Target, a Flavobacterium GTP-binding protein or one domain of it: MIKKDKPDNVVFSSEHGYNASLLPYATSVGAPVIKADDLAGWKGMGLNKVKKEFESKFNELKMQYQDLIEEFQWNELVYNARFSFEPIVGEIYHLYKDADGFDFLSLIGPKEWNKEHIATFRLNSDKKWILIN

Starting nanobody: EVQLAESGGGLVEPGGSLRLSCAASGRTFDIYLMGWGRQAPGKQRELVATITRAGNIEYVDSVKGRFTISRDNAKNTVYLQMNSLKPEDTAVYYCNALDWDDVLSGDRSWGQGTQVTVSS

Structure prediction before any mutation:
């Protein structure tokens, strides 16, 4: 599948500019004939640029929303896990799945024992668990 | 660049107590975790207890309620108080330290070890 880029072509600024496909008139008569089709093309290009900008901003917001939802889901998972201690702000903790299916939090890293690692977090001052691995 | 020196091992009767000490020297500012591991004859070395700079603690199940880890940050020293010792606690006990930069890799620095023998 081929992806197309849309090059912009400047037709009117050079009055006799010579991209042969894009400079259809060198008439000084101010001919209304060329303006009907050229105006529609101008409007189409303008609308397309506006549409692309709106699509880009929408996709940005969509990604931010997905990140927010994912962050909340991680925090919910950690807060539903078993703790054998009270976590301390700034420290790093590893979340694991137990053999009986419950999740638990540990100071011991995933390369230091044979437990099923889910993710690693740092606790921040707002009690939010920040994913780091 | 961190050097660890253990002391306090020895021979003790079942039910007895020992206190291990480990002093860290060298580049100690970035140490996040300190702890103890042990290696019994014919077995792999296992972590026993770990403590963060801020004092958070985790033990393995086999020593919970019998062993107590503590840390003196001013002296860069970690201690292991071992009570109610059993013959199965016989091992070489190794001090360890984990730098902040190595939390994900798990590459601890290890000491030379001190022998603990529990026998009647």
């Amino acid at each position: 599948m081929i992806k197309k880029d849309k090059p912009d072509n400047v037709v009117f600024s050079s009055e006799h500019g010579y991209n042969a496909s894009l400079l259809p008139y060198a008439t000084s008569v101010g001919a209304p004939v060329i303006k009907a089709d050229d105006l529609a093309g101008w409007k189409g290009m303008g609308l397309n640029k506006v549409k692309k900008e709106f699509e880009s901003k929408f996709n940005e917001l969509k990604m931010q929303y997905q990140d927010l939802i994912e962050e909340f889901q991680w925090n919910e998972l950690v807060y539903n896990a078993r703790f054998s201690f009270e976590p301390i702000v700034g420290e790093i903790y590893h979340l694991y799945k137990d053999a009986d299916g419950f999740d638990f939090l540990s100071l011991i890293g995933p390369k230091e024992w044979n437990k099923e690692h889910i993710a690693t977090f740092r606790l921040n001052s707002d009690k939010k668990w920040i994913l780091i691995n | 660049e961190v050097q660890l020196a253990e002391s306090g091992g020895g021979l003790v009767e079942p039910g007895g107590s020992l206190r291990l000490s480990c002093a860290a020297s060298g580049r100690t500012f970035d140490i996040y975790l300190m702890g103890w591991g042990r290696q019994a004859p014919g077995k792999q070395r296992e972590l026993v207890a770990t403590i963060t700079r801020a004092g958070n603690i985790e033990y393995v199940d086999s020593v919970k309620g019998r062993f107590t880890i503590s840390r003196d940050n001013a002296k860069n020293t970690v201690y292991l108080q071992m009570n109610s010792l059993k013959p199965e606690d016989t091992a070489v006990y190794y001090c360890n330290a984990l730098d902040w930069d190595d939390v994900l890799s798990g590459d601890r620095s290890w000491g030379q070890g001190t022998q603990v023998t529990v026998s009647s």

The site combined target strand residues E91, I92, Y93, S106, T120 and N133 with loop residues F85, E86, I88, L107, I108 and E112. All structures were computed, and every binding outcome came from assessing those modelled interfaces, with nothing measured. Numbering runs sequentially along each chain, without an antibody scheme. Edits were always to the binder, and each mutant was compared with the reference, the best design so far.

The first mutant was A54->M + G106->M. A54 in CDR2 rested on target I88, and G106 in CDR3 grazed target E112. Predicted recognition of the target was much poorer. No reliable pose emerged. Two small residues had become long ones, so crowding at either was plausible.

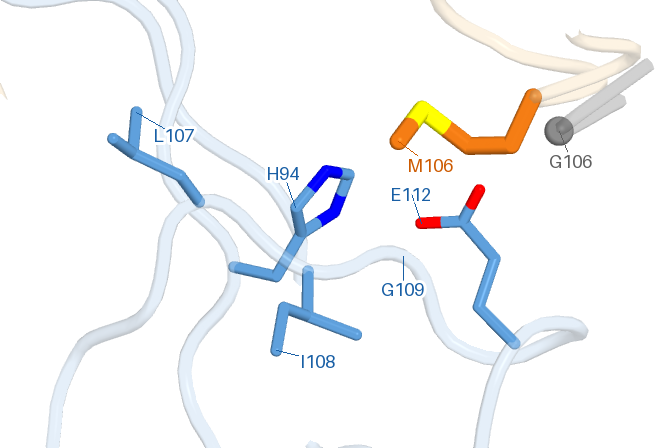
G106->M near target I108, G109 and E112, with the old side chain gray, the new one orange and target residues blue. Dashes in these pictures mark polar contacts in a single prediction; only those that persist from model to model count as bonds in the text.

A54->R + N56->S again replaced the alanine against target I88. N56, also in CDR2, lay against target F85 and I88 and hydrogen-bonded to Y93 and the E86 backbone. Incorporating the pair was predicted to reduce affinity. The placement became uncertain. Arginine may have been too bulky, or serine too short to cover F85 and I88.

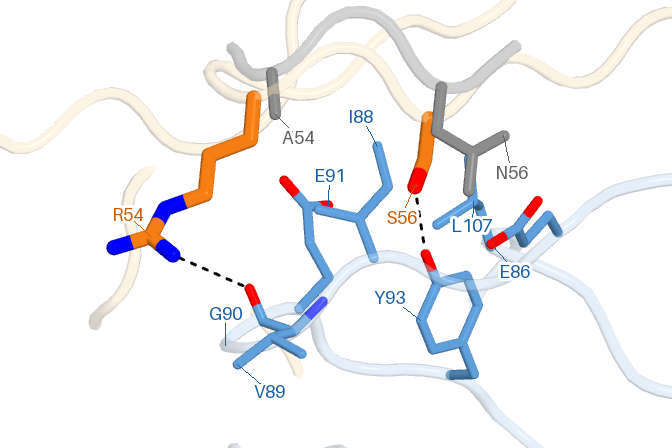
A54->R + N56->S near target E86, I88, E91 and Y93.

T52->Q + E58->T changed two polar CDR2 residues. T52 hydrogen-bonded to target E91 and touched L107, while E58 hydrogen-bonded to target S106 and the L107 backbone. The modelled bond with the target was far weaker than in the reference. No dependable complex was found. Hydrogen bonds require precise reach, which either change in length could have spoiled.

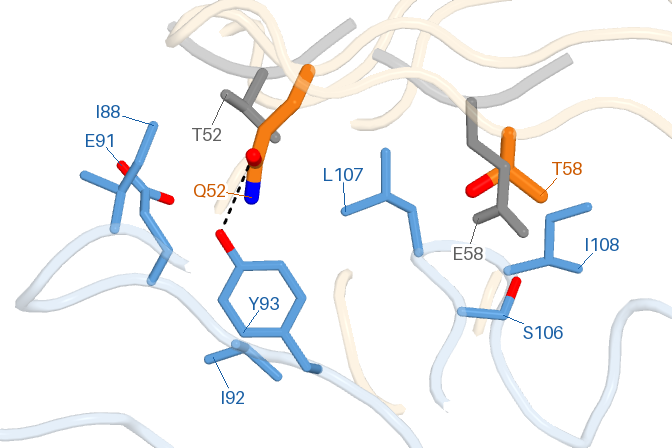
T52->Q + E58->T near target E91, S106 and L107.

S105->W replaced a CDR3 serine that only brushed target K111. Due to this edit, the predicted interaction was severely undermined. The binder had no settled position. Serine's sparse contacts did not explain the loss, though the large indole may have disturbed the loop.

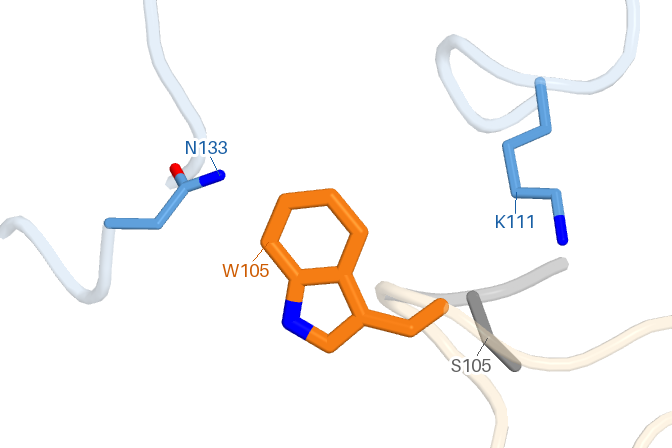
S105->W near target K111 and N133.

Y32->W altered the CDR1 tyrosine that leaned on target E91 and hydrogen-bonded to the I92 backbone. In this variant, computed recognition was poorer. Its pose was unresolved. Tryptophan stayed aromatic but lacked the hydroxyl, suggesting that tyrosine's shape and bonding suited the strand.

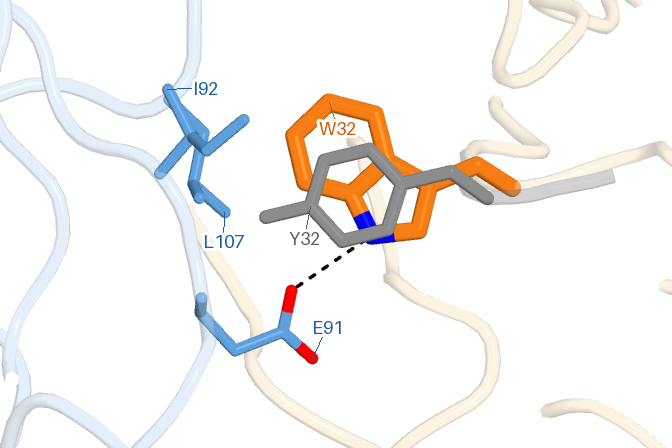
Y32->W near target E91, I92 and L107.

L104->F exchanged the CDR3 leucine lying against target T120 and N133. Incorporating it was expected to reduce affinity sharply. No trustworthy arrangement resulted. Both residues are hydrophobic, so the rigid ring probably fitted this spot poorly.

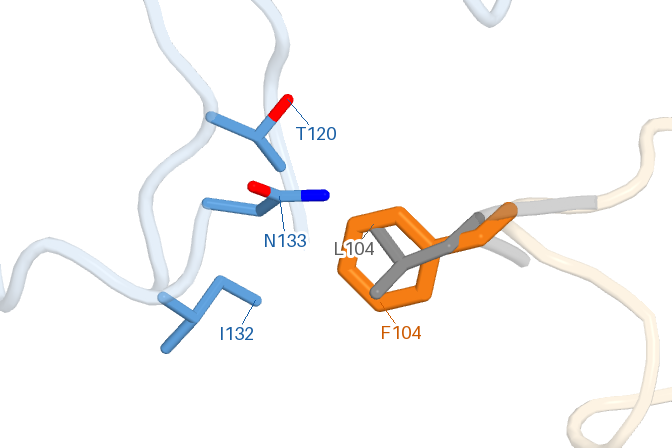
L104->F near target T120, I132 and N133.

N56->A + E58->L replaced the CDR2 side chains that hydrogen-bonded to target E86 and Y93, and to S106 and L107, respectively. The predicted bond was much weaker than in the reference. Docking was indeterminate. Neither new side chain could hydrogen-bond, and alanine also offered less surface, but the edits' shares could not be separated.

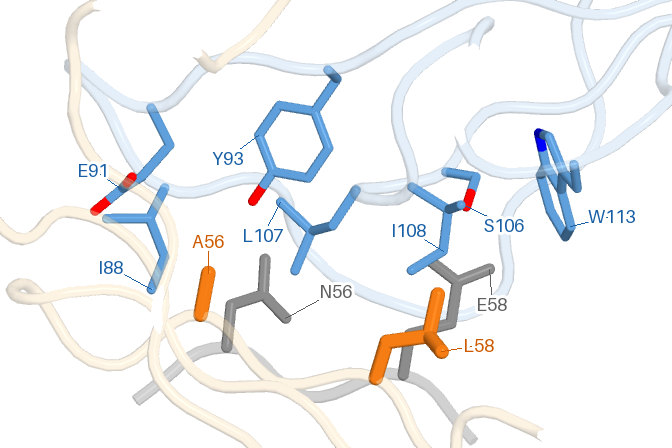
N56->A + E58->L near target I88, Y93, S106 and L107.

I57->P + L104->G changed a CDR2 residue that skimmed target F85 and L107, along with the leucine on target T120 and N133. Due to the pair, the modelled interaction was badly undermined. No firm pose was obtained. Proline may have distorted the backbone between N56 and E58, while glycine left no side chain to meet T120.

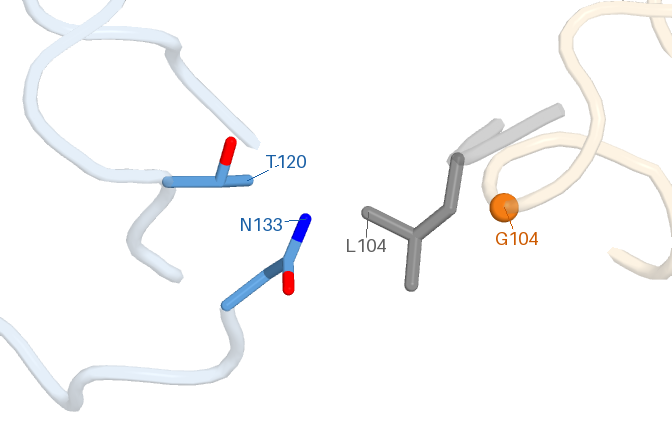
L104->G, laid onto the reference pose, near target T120 and N133.

R108->Y replaced the CDR3 arginine that formed a salt bridge with target E112. In this variant, predicted recognition was far poorer. The complex was poorly defined. Neutral tyrosine could not supply the charge pairing, the likeliest cause.

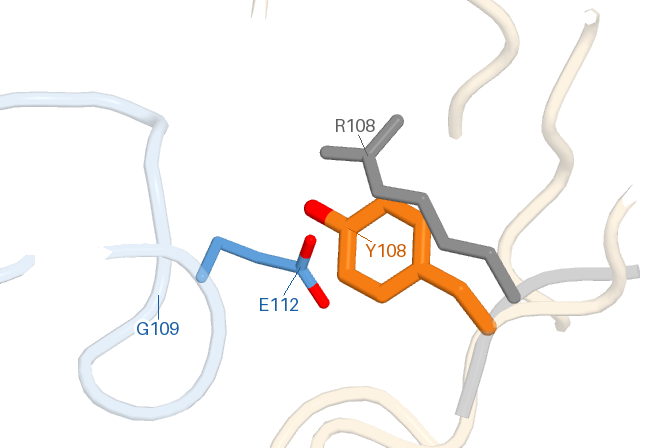
R108->Y near target G109 and E112.

G106->K put a positive charge where the CDR3 glycine lightly touched target E112. Incorporating it was predicted to reduce affinity greatly. No credible pose appeared, despite the complementary charge. As the mutant carrying M106 had also fared poorly, the loop may have needed glycine's small size or backbone freedom.

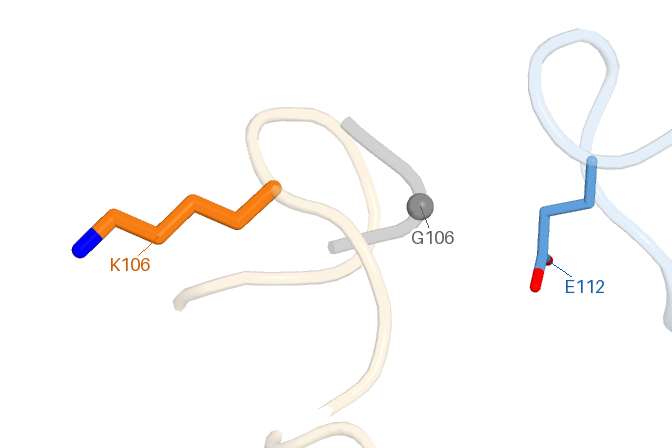
G106->K, laid onto the reference pose, near target E112.

A54->G + L104->M changed the alanine on target I88 and the leucine on target T120 and N133. The computed bond was stronger than in the reference, and both edits were carried forward. G54 made a backbone hydrogen bond to target E91. M104 kept leucine's partners and reached target P110, while binder E58 settled against target L107. Glycine may have allowed a closer approach, and flexible methionine may have fitted where phenylalanine had not, but neither edit was tested alone.

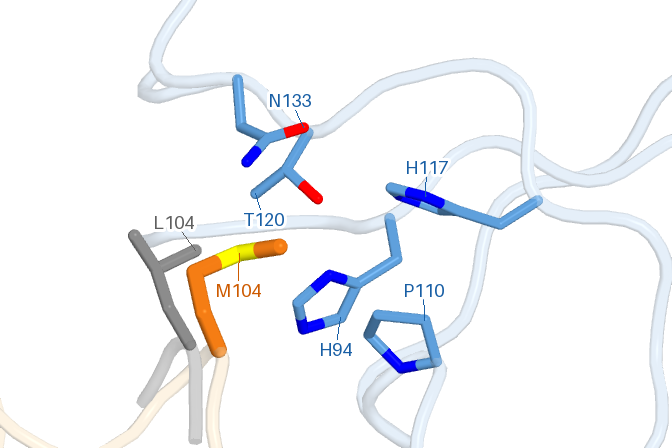
L104->M near target P110, T120 and N133.

Y32->R + N56->Y replaced the tyrosine on target E91 and I92 and the asparagine amid target F85, E86, I88 and Y93. Due to these edits, the predicted interaction was heavily undermined. The binder could not be placed with any certainty. Arginine gave up the ring at the strand, and tyrosine may have overfilled the space at 56.

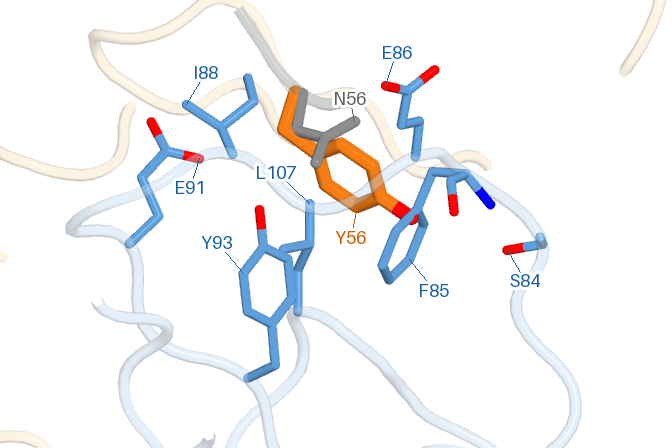
N56->Y, laid onto the reference pose, near target F85, E86, I88 and Y93.

Y32->N + S105->T changed the same tyrosine on target E91 and I92, plus the serine brushing target K111. In this variant, modelled recognition was poorer. N32 held no stable contact, and T105 remained marginal at K111. Binder N56 gained packing with target Y93 and L107, and binder W100 with target E91. These gains apparently did not replace the tyrosine, although threonine could also have contributed to the loss.

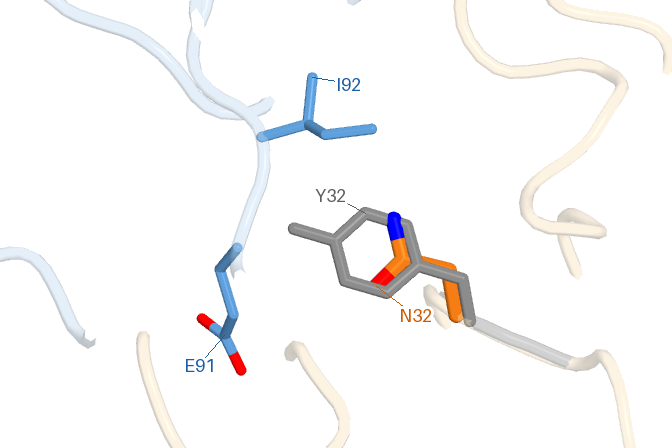
Y32->N near target E91 and I92.

N56->V alone replaced the asparagine that touched target F85 and I88 and hydrogen-bonded to E86 and Y93. Incorporating it was predicted to boost affinity, and this mutant became the reference. V56 gave up the hydrogen bonds but nestled among target F85, I88 and L107, and binder W100 gained contact with target E91. A compact, branched hydrocarbon probably suited this hydrophobic cluster better than an amide.

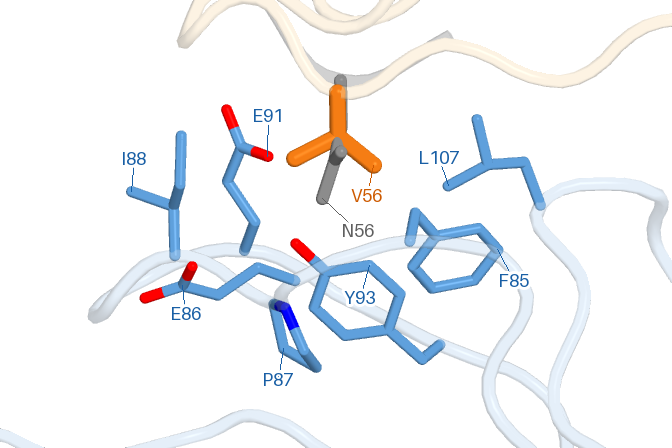
N56->V near target F85, E86, I88, Y93 and L107.

V56->A + S105->T shortened the valine on target F85, I88 and L107 and enlarged the serine beside target K111. The expected bond was far weaker than in the reference. A56 touched target I88, E91 and L107 but lost F85, and T105 still only grazed K111. Binder Y32 added a hydrogen bond to target E91 and packing with I92, while binder W100 lost E91. An underfilled cluster was a plausible cause, but S105->T had now appeared in two losing mutants and could not be cleared.

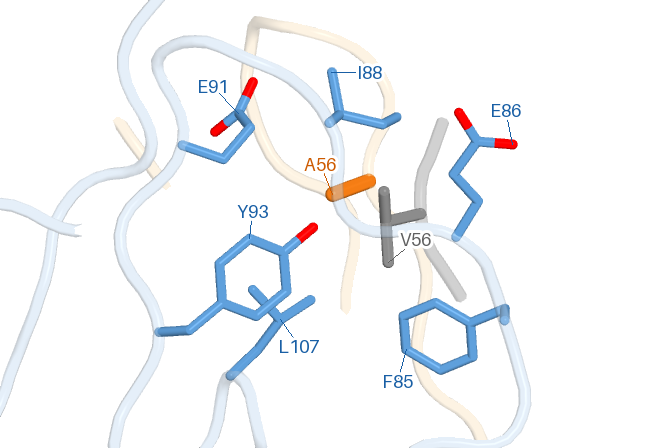
V56->A near target F85, I88, E91 and L107.

T50->P + R53->E changed two CDR2 residues: T50 sat against target L107, and R53 had only glancing contact with target E91. Due to the pair, the predicted interaction was reinforced, and both edits were kept. P50 stayed on L107, and E53 remained marginal at E91. Binder Y32 gained packing with target I92, and binder E58 with target F85. Proline's nonpolar ring may have suited L107, but neither edit was isolated, and the contacts did not explain why an acid was tolerated near E91.

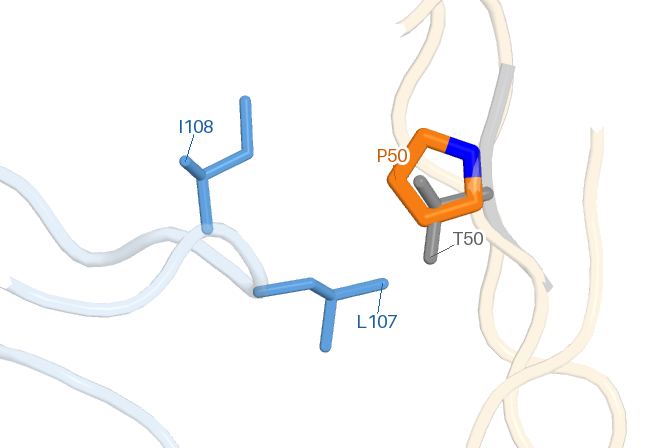
T50->P near target L107 and I108.

The best design overall carried T50->P + R53->E + A54->G + N56->V + L104->M. It had a well-defined modelled interface and was predicted to bind far better than the start.

Final nanobody: EVQLAESGGGLVEPGGSLRLSCAASGRTFDIYLMGWGRQAPGKQRELVAPITEGGVIEYVDSVKGRFTISRDNAKNTVYLQMNSLKPEDTAVYYCNALDWDDVMSGDRSWGQGTQVTVSS

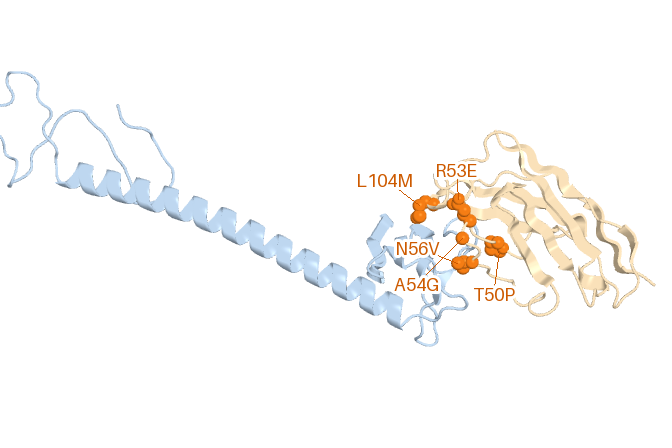
The final complex, with the target pale blue, the binder pale orange and side chains that differ from the start as orange spheres.

For this target, the predictions favored compact nonpolar side chains against its F85, I88 and L107 cluster: valine at binder 56 most clearly, with proline at 50 supported only as part of a pair. At target E91 and I92, the favored design used binder Y32, T52 and the G54 backbone for hydrogen bonds, with W100 and V103 adding packing. Binder E58 supplied hydrogen bonds to target S106 and the L107 backbone, and framework L47 covered target I108. In CDR3, the predictions favored a flexible hydrophobic residue at 104 against target P110, T120 and N133, and a positive charge at 108 opposite target E112.

Single edits argued against tryptophan at binder 32 or 105, phenylalanine at 104, lysine at 106 and tyrosine at 108. Paired edits also cautioned, less conclusively, against bulk at 54, very small or aromatic residues at 56, and replacing T52 or E58. Binder S105 and G106 were best left small in these models, even though they hardly met the target.